User: The target is a MobA-like NTP transferase domain-containing protein from Erythrobacteraceae.

Target sequence: MDRRLGVALLAAGSSKRFGKADKLAADYRGRMLAQYAALAIPVERFEKAWVVSSAPDHPCEPTWRDSGFSPLLNPDATYGMGTSVALAARAAIEASLDGLLIALADMPLVPRSHFEALIQSCEGPERLAVSALGKVRMPPAIFGSAHFSRLGDTAGDRGARELLGQGVIVECPAAWLKDIDTINDLSG

Starting nanobody, numbered sequentially: EVQLVESGGGLVQPGGSLRLSCTTSTSLSRFVSWGWYRQAPGKQRELVASISSTGSTIYADSMKGRFTISRDNARNTVFLEMNNLTTEDTAVYYCNAAGVRRGYHPKMYWGQGTQVTVSS

Predicted complex (target, then binder):
């Protein structure tokens, strides 16, 4: 409780490989895909909870608001996920946060316990913790405040990717890190 | 192309033991994570145990101390040793192997499942 944390749920990604519809509004196992990550994130641990989207009036925005997430609009989302991370990092600086968790809206099966483990593994401004499948590092990840300027100064997939190469690994079973990218991914 | 074949399931009395095996059609070195999951009737598939390319293991809380995951790279086989079985362990058990595509997108492969039934 002594750290001031934020979480950014990244939802501005492309649905190109999913077809014409926004994948986050699709049904997955009887619920809207967008709802899974929002419900799993322990939102009460965070002073600020944002969802990063590419446009106002996103069809999932009411669902995210009901779960405690406030919108951040990313006009540069077409230039890649790094622009959404940079936007969230700048918001975290403005809010004087001590840490920022980055989570993906298209990863529906990450459990609450994994988000808690990430938080617990990032215990200082120079720390960061990343999810991993074996040696392969990926989001979700949490960054201490010493990293915010670097994340915010570049729209860089490269900058965030290089930071993911550092930090404490929190290993996951593969099923927890399933992402929904194509219509076939909704089967299972 | 990639095939996972489970064996070792069956009927066992409460308190008994089983050893599940999962043999892959390709080298285990192609993957970064392996695991056992289970699905009981009317429930969602859940983690039982996983082991990674670093040798790190993860167990669901209810399996700690009773179940052990291991692998034999020379035989392309992943094992689940199950001890002190109860009726709550009755389920179809699925082997899983995972690699990564397009940087950080997990690609998972599943076996057909093997039934474990714990019944007097």
């Amino acid at each position: 409780m002594d750290r001031r944390l934020g979480v950014a749920l990244l939802a501005a990604g492309s649905s190109k490989r999913f077809g014409k519809a926004d994948k986050l509004a699709a049904d997955y196992r009887g619920r809207m895909l967008a709802q899974y990550a929002a419900l799993a994130i322990p939102v009460e641990r965070f002073e600020k909870a944002w969802v990063v989207s590419s446009a106002p009036d996103h069809p999932c925005e009411p669902t995210w608001r009901d779960s405690g997430f406030s919108p951040l609009l990313n006009p540069d989302a077409t230039y890649g996920m790094g622009t959404s991370v940079a936007l969230a990092a700048r918001a975290a600086i403005e809010a004087s946060l001590d840490g920022l968790l980055i989570a993906l809206a298209d990863m529906p099966l990450v459990p609450r316990s994994h988000f808690e483990a990430l938080i617990q593994s990032c215990e200082g401004p120079e720390r960061l913790a990343v999810s991993a499948l074996g040696k392969v590092r990926m989001p979700p990840a949490i960054f201490g405040s010493a990293h915010f300027s670097r994340l915010g100064d570049t729209a860089g997939d490269r900058g965030a990717r290089e930071l993911l190469g550092q930090g404490v690994i929190v290993e996951c079973p593969a099923a927890w890190l399933k992402d929904i990218d194509t219509i076939n991914d909704l089967s299972g | 192309e990639v095939q996972l074949v489970e064996s070792g399931g069956g009927l066992v009395q409460p308190g008994g033991s089983l050893r599940l095996s999962c043999t892959t059609s390709t080298s285990l070195s192609r993957f970064v994570s392996w695991g056992w999951y289970r699905q009981a009737p009317g429930k969602q598939r859940e983690l039982v145990a996983s082991i990674s390319s670093t040798g790190s293991t993860i167990y669901a809380d209810s399996m700690k101390g009773r179940f052990t995951i291991s692998r034999d790279n020379a035989r392309n086989t992943v094992f689940l040793e199950m001890n002190n079985l109860t009726t709550e362990d009755t389920a179809v058990y699925y082997c899983n192997a995972a690699g990564v595509r397009r940087g950080y997108h997990p690609k998972m492969y599943w076996g057909q499942g093997t039934q474990v039934t714990v019944s007097s």

All structures and binding effects here are predictions, not measurements.

The binder's CDR3 residue Val100 rests against the target's Val136. What does arginine in place of Val100 do to affinity?

Reply: It sharply reduces predicted affinity, so the starting design remains the incumbent. Arginine still touches Val136, but the binder's CDR2 loses contacts with target Glu171 and Pro173. A long, charged chain probably suits this nonpolar strand surface poorly.

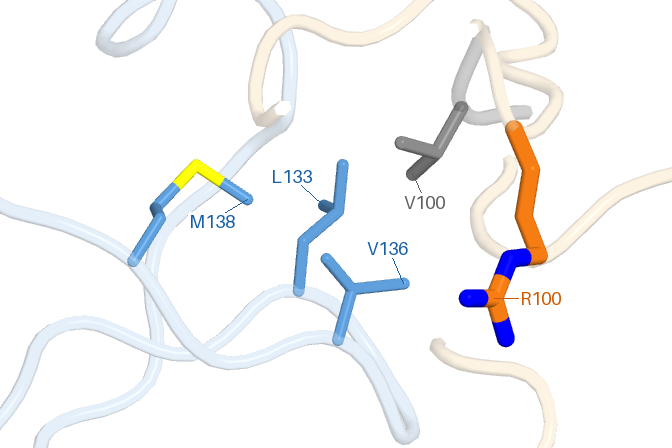
Arginine in place of Val100 near target Leu133, Val136 and Met138, with the old side chain gray, the new orange and target residues blue. Only one of the repeated predictions is pictured each time, with dashes for its possible hydrogen bonds; the text goes by what most predictions agree on, which may be fewer bonds.

User: Does threonine in place of Val100, at that same Val136 contact, reduce affinity?

Reply: Yes, predicted affinity falls, and valine stays. Threonine keeps the contact and has nearly valine's shape, so the likely cost is a hydroxyl where a methyl met the greasy surface.

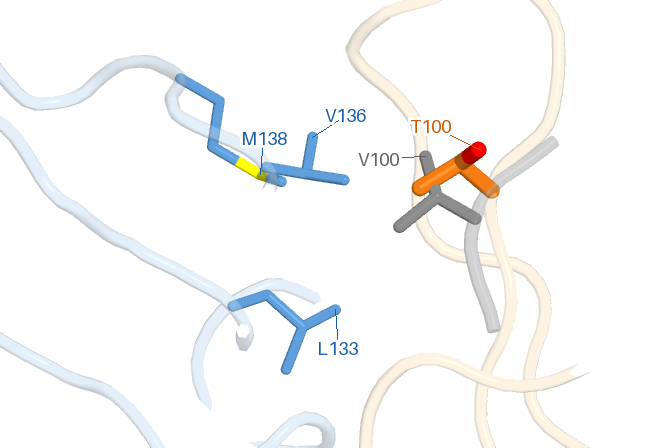
Threonine in place of Val100, with target Leu133, Val136 and Met138.

User: CDR2's Ser53 grazes target Gly134 and Lys135, while CDR3's Met108 lies against target Ala174, Ala175 and Lys178. Predict the outcome of aspartate in place of Ser53 with leucine in place of Met108.

Reply: Complex formation is predicted to be favoured, making this the incumbent. Aspartate settles against Gly134 and Lys135 and hydrogen-bonds to the lysine's backbone. Leucine keeps the helical alanines, though binder Ser52 and Thr54 lose their hydrogen bonds to target Glu171. Either firmer loop contact or a more compact hydrophobe could explain the gain.

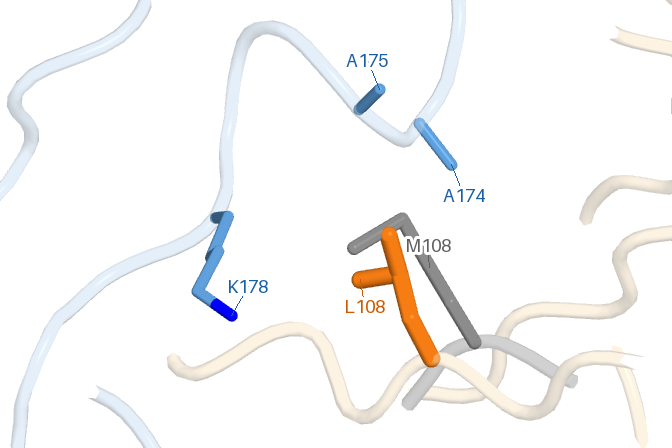
Leucine in place of Met108, with target Ala174, Ala175 and Lys178.

User: Binder Ser52 skims target Gly134 and Glu171, Val100 meets Val136, and Arg101 forms a salt bridge with Asp185. How does a variant with threonine in place of Ser52, proline in place of Val100 and lysine in place of Arg101 compare?

Reply: It is predicted to bind more weakly than the incumbent, which stands. Threonine touches Gly134, proline finds no stable partner, and lysine trades the salt bridge for Val136. Binder Arg102 and His105 also release target Asp181 and Asp179, suggesting that CDR3 loses its hold on this acidic stretch.

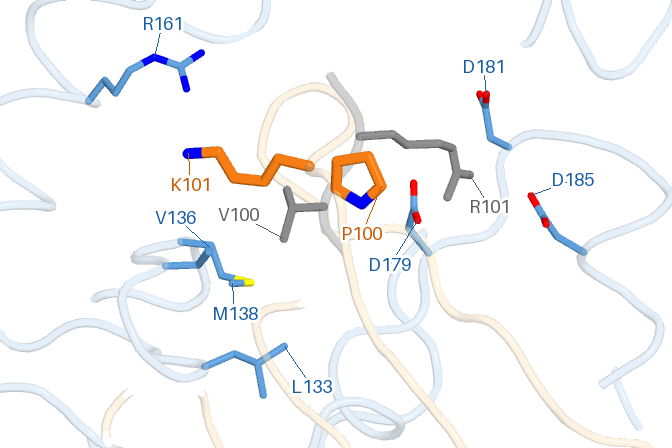
Lysine in place of Arg101 and proline in place of Val100, with target Val136, Asp179, Asp181 and Asp185.

User: CDR3's Tyr104 covers target Met81, Met138 and Pro139. Characterise isoleucine in place of Tyr104, together with phenylalanine in place of Val100 at the Val136 contact.

Reply: Strongly unfavourable: predicted binding suffers, and both are dropped. Phenylalanine spreads over target Leu133, Val136 and Met138, while isoleucine retains only Met81. Crowding at 100 or the missing ring at 104 may be responsible.

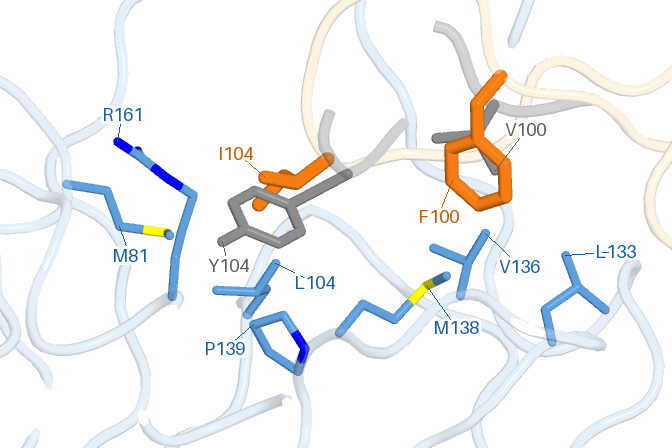
Isoleucine in place of Tyr104 and phenylalanine in place of Val100, with target Met81, Val136, Met138 and Pro139.

User: CDR1's Val32 touches target Leu133, CDR3's Asn96 brushes Ala174, and Val100 meets Val136. Should tryptophan in place of Val32, tryptophan in place of Asn96 and tyrosine in place of Val100 go into affinity maturation?

Reply: No; they seem to undermine predicted binding severely. No reliable binding arrangement emerges, so contacts cannot explain it, though so much aromatic bulk may simply not fit.

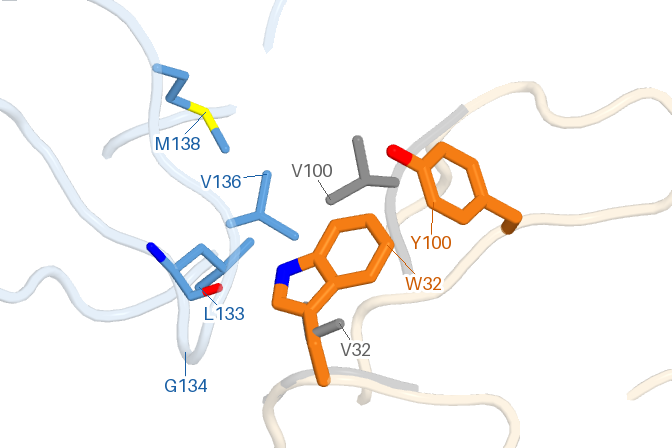
Tryptophan in place of Val32 and tyrosine in place of Val100, overlaid on the earlier pose beside target Leu133, Val136 and Met138.

User: What does tyrosine in place of Val32, the binder residue against target Leu133, do alone?

Reply: It lowers predicted affinity and is set aside. The ring moves to target Val136, which binder Val100 no longer touches, and binder Leu108 loses Ala175. Despite new contacts elsewhere, the larger residue probably displaces useful packing.

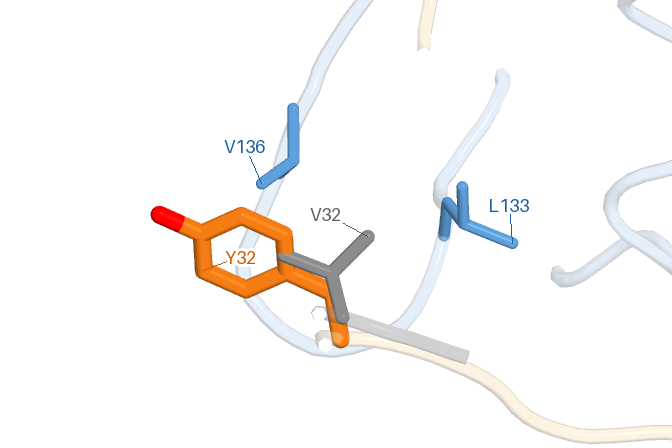
Tyrosine in place of Val32, with target Leu133 and Val136.

User: CDR1's Ser33 also lies against target Leu133. Does threonine in place of Ser33 reduce affinity?

Reply: No, it raises predicted affinity and becomes the incumbent. Threonine keeps Leu133 and binder Val100 gains target Met138, although binder Arg102 loses its salt bridge to Asp181. The added methyl plausibly fills a small space beside the leucine.

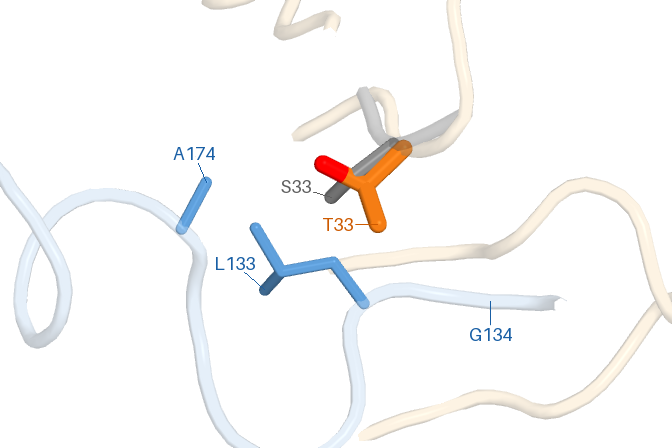
Threonine in place of Ser33, with target Leu133, Gly134 and Ala174.

User: Binder Thr33 now touches target Leu133, Asp53 holds Gly134 and Lys135, and Ser56 hydrogen-bonds to Glu171. Predict the outcome of phenylalanine in place of Thr33, glutamate in place of Asp53 and aspartate in place of Ser56.

Reply: Complex formation is predicted to be heavily disfavoured, and the incumbent stays. The placement is too uncertain to read contacts from. Bulk at 33 and an acid facing Glu171 are possible causes.

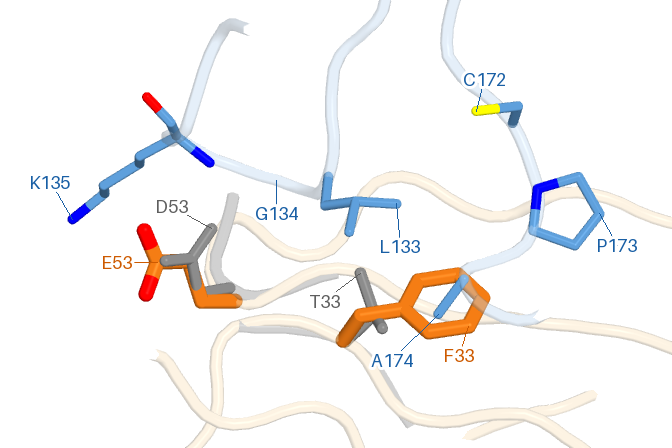
Phenylalanine in place of Thr33 and glutamate in place of Asp53, overlaid on the earlier pose beside target Leu133, Gly134 and Lys135.

User: CDR3's Pro106 nestles against target Leu133, Met138 and Leu177. How does the variant with leucine in place of Pro106 bind?

Reply: About as the incumbent does, by prediction, so proline stays. Leucine keeps those partners, adds Ala174 and makes a backbone hydrogen bond to target Asp179, plausibly through the amide hydrogen proline lacks. Losses elsewhere, including binder Tyr37's hydrogen bond to Ala175, may offset this.

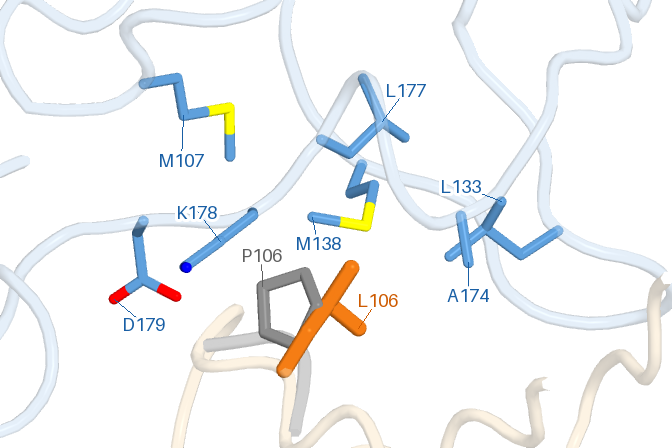
Leucine in place of Pro106, with target Leu133, Met138, Leu177 and Asp179.

User: Binder Thr33 meets target Leu133, and Tyr104 spans Met81, Met138, Pro139 and Leu164. Characterise arginine in place of Thr33 with threonine in place of Tyr104.

Reply: Very unfavourable: predicted binding drops steeply, and neither is kept. Arginine gains a salt bridge to target Glu171 and a hydrogen bond to Cys172's backbone, but threonine retains only Met138. The new polar contacts apparently cannot repay lost hydrophobic coverage, and arginine may itself crowd the site.

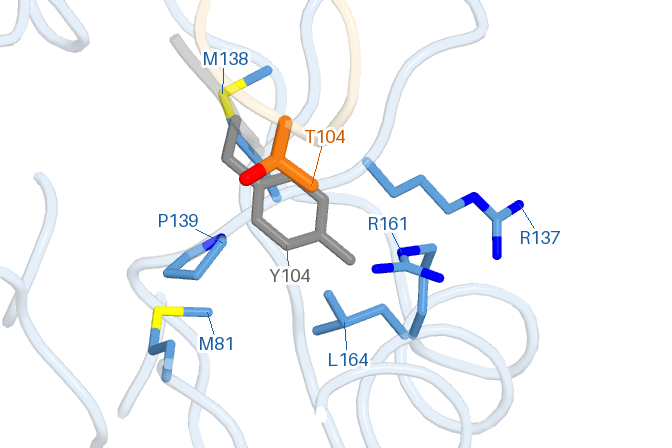
Threonine in place of Tyr104, with target Met81, Met138, Pro139 and Leu164.

User: Binder Tyr104 and Pro106 cover the patch around target Met138, and Leu108 meets Ala174 and Ala175. Should glycine in place of Tyr104, glycine in place of Pro106 and asparagine in place of Leu108 go forward?

Reply: No; predicted binding is far weaker. The nanobody docks differently, with the glycines making backbone hydrogen bonds to target Gly167 and asparagine bonding to Ile169 and Glu171. Stripping these hydrophobic side chains probably removes what anchors CDR3.

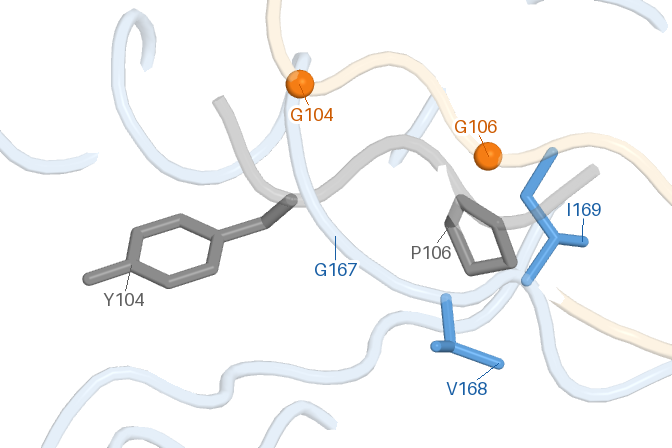
Glycines in place of Tyr104 and Pro106, with the old binder overlaid on the new pose near target Gly167, Val168 and Ile169.

User: What does phenylalanine in place of Tyr104 do, at its site against target Met81, Met138, Pro139 and Leu164?

Reply: It leaves predicted affinity essentially alone, and tyrosine stays. Phenylalanine keeps all those partners, suggesting that the ring does the work and the hydroxyl is dispensable.

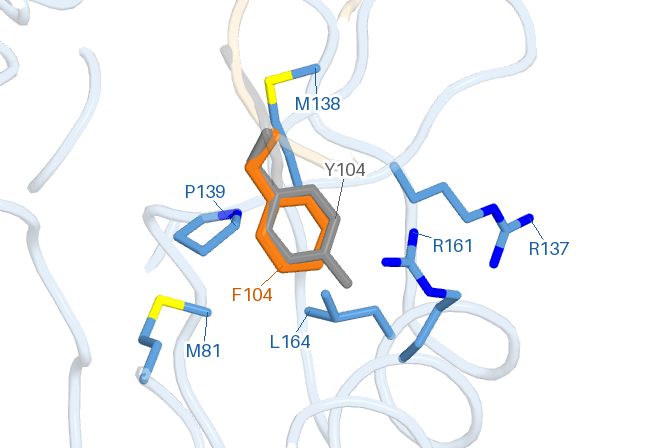
Phenylalanine in place of Tyr104, with target Met81, Met138, Pro139 and Leu164.

User: CDR2's Ile58 leans on target Glu171 and Cys172. Does alanine in place of Ile58 reduce affinity?

Reply: Yes, predicted affinity declines, so isoleucine remains. Alanine makes no lasting contact, and binder Ser56 loses its hydrogen bond to Glu171. Although binder Asp53 gains a salt bridge to Lys135, isoleucine's reach seems needed to seat CDR2.

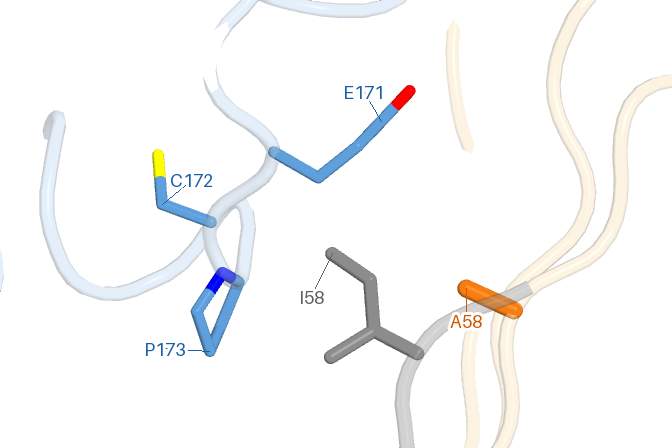
Alanine in place of Ile58, with target Glu171, Cys172 and Pro173.

User: In CDR3, Gly103 has no steady partner, His105 hydrogen-bonds to target Asp179, and Pro106 touches Leu133, Met138 and Leu177. Predict the outcome of proline in place of Gly103, serine in place of His105 and leucine in place of Pro106.

Reply: Complex formation is predicted to be favoured, and this becomes the incumbent. Proline grazes target Arg161, serine keeps the Asp179 bond, and leucine preserves the packing while bonding to Asp179 through its backbone. Binder Arg101 gains a salt bridge and hydrogen bond there too. Leucine alone was neutral, so the gain probably needs one or both companions, perhaps through proline stiffening the loop.

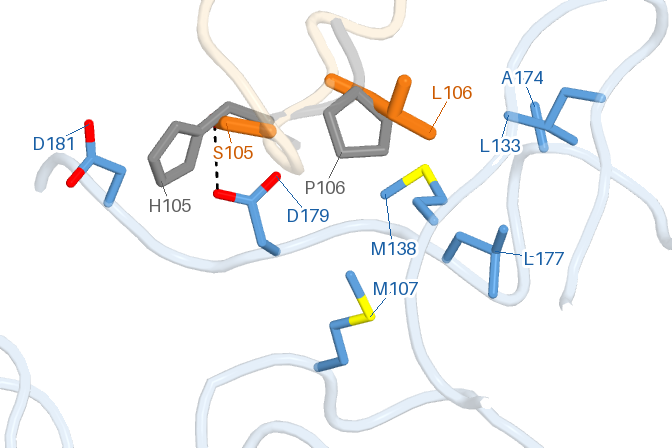
Leucine in place of Pro106 and serine in place of His105, with target Leu133, Met138, Leu177 and Asp179.

User: Binder Val100 touches target Val136, while Leu106 contacts Leu133, Met138, Leu177 and Asp179. How does a variant with leucine in place of Val100 and arginine in place of Leu106 compare?

Reply: It is predicted to bind much more weakly, so the incumbent stands. Leucine loses Val136, and arginine loses Leu177 while keeping the other partners. Poor fit at 100 and charge in a hydrophobic patch could each contribute.

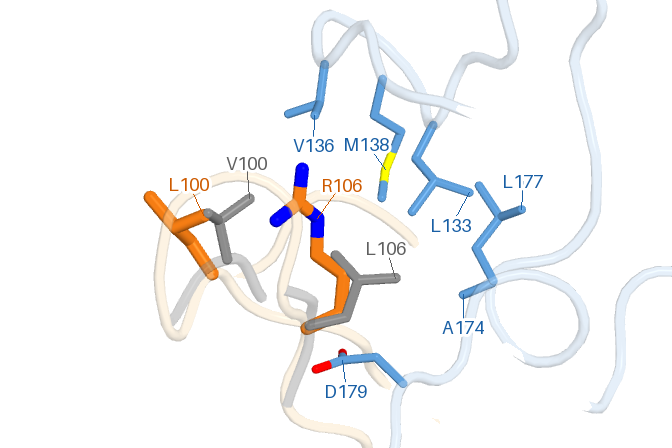
Arginine in place of Leu106 and leucine in place of Val100, with target Val136, Met138, Leu177 and Asp179.

User: Which design is best overall?

Reply: The one carrying Thr33, Asp53, Pro103, Ser105, Leu106 and Leu108. Its interface is confidently modelled, and its predicted binding far exceeds the starting design's.

Final sequence: EVQLVESGGGLVQPGGSLRLSCTTSTSLSRFVTWGWYRQAPGKQRELVASISDTGSTIYADSMKGRFTISRDNARNTVFLEMNNLTTEDTAVYYCNAAGVRRPYSLKLYWGQGTQVTVSS

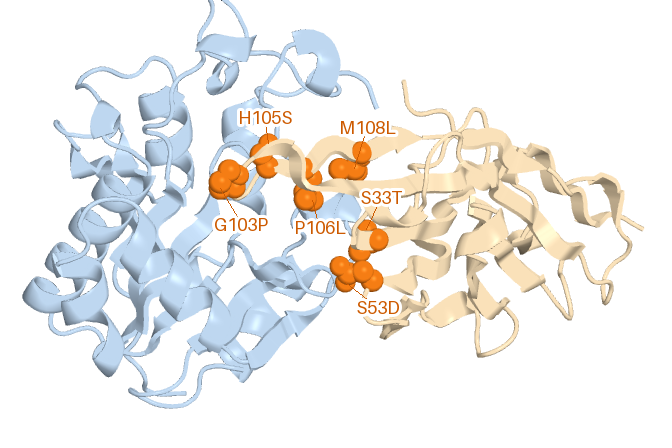
The final complex, with the target pale blue, the binder pale orange and side chains that differ from the start as orange spheres.

User: What does this target want from a binder?

Reply: The predictions favour closely fitted hydrophobic packing over target Leu133, Val136 and Met138. On the binder, that means valine at 32 and 100, threonine at 33, and leucine or proline at 106. An aromatic ring at 104 extends the cover to target Met81, Pro139 and Leu164. Binder Ile58 supports CDR2 against Glu171 and Cys172, while Leu108 and framework Tyr37 meet Ala175.

Polar contacts complete the favoured interface: binder Asp53 at Lys135's backbone, Ser56 at Glu171, and Arg101, Arg102 and Ser105 along target Asp179, Asp181 and Asp185.

The predictions argue against bulk at binder positions 32, 33 and 100, polarity at 100, and shrinking 58 or 104, though several of these warnings rest on combined swaps. An added salt bridge is no guarantee of better predicted binding when packing is lost.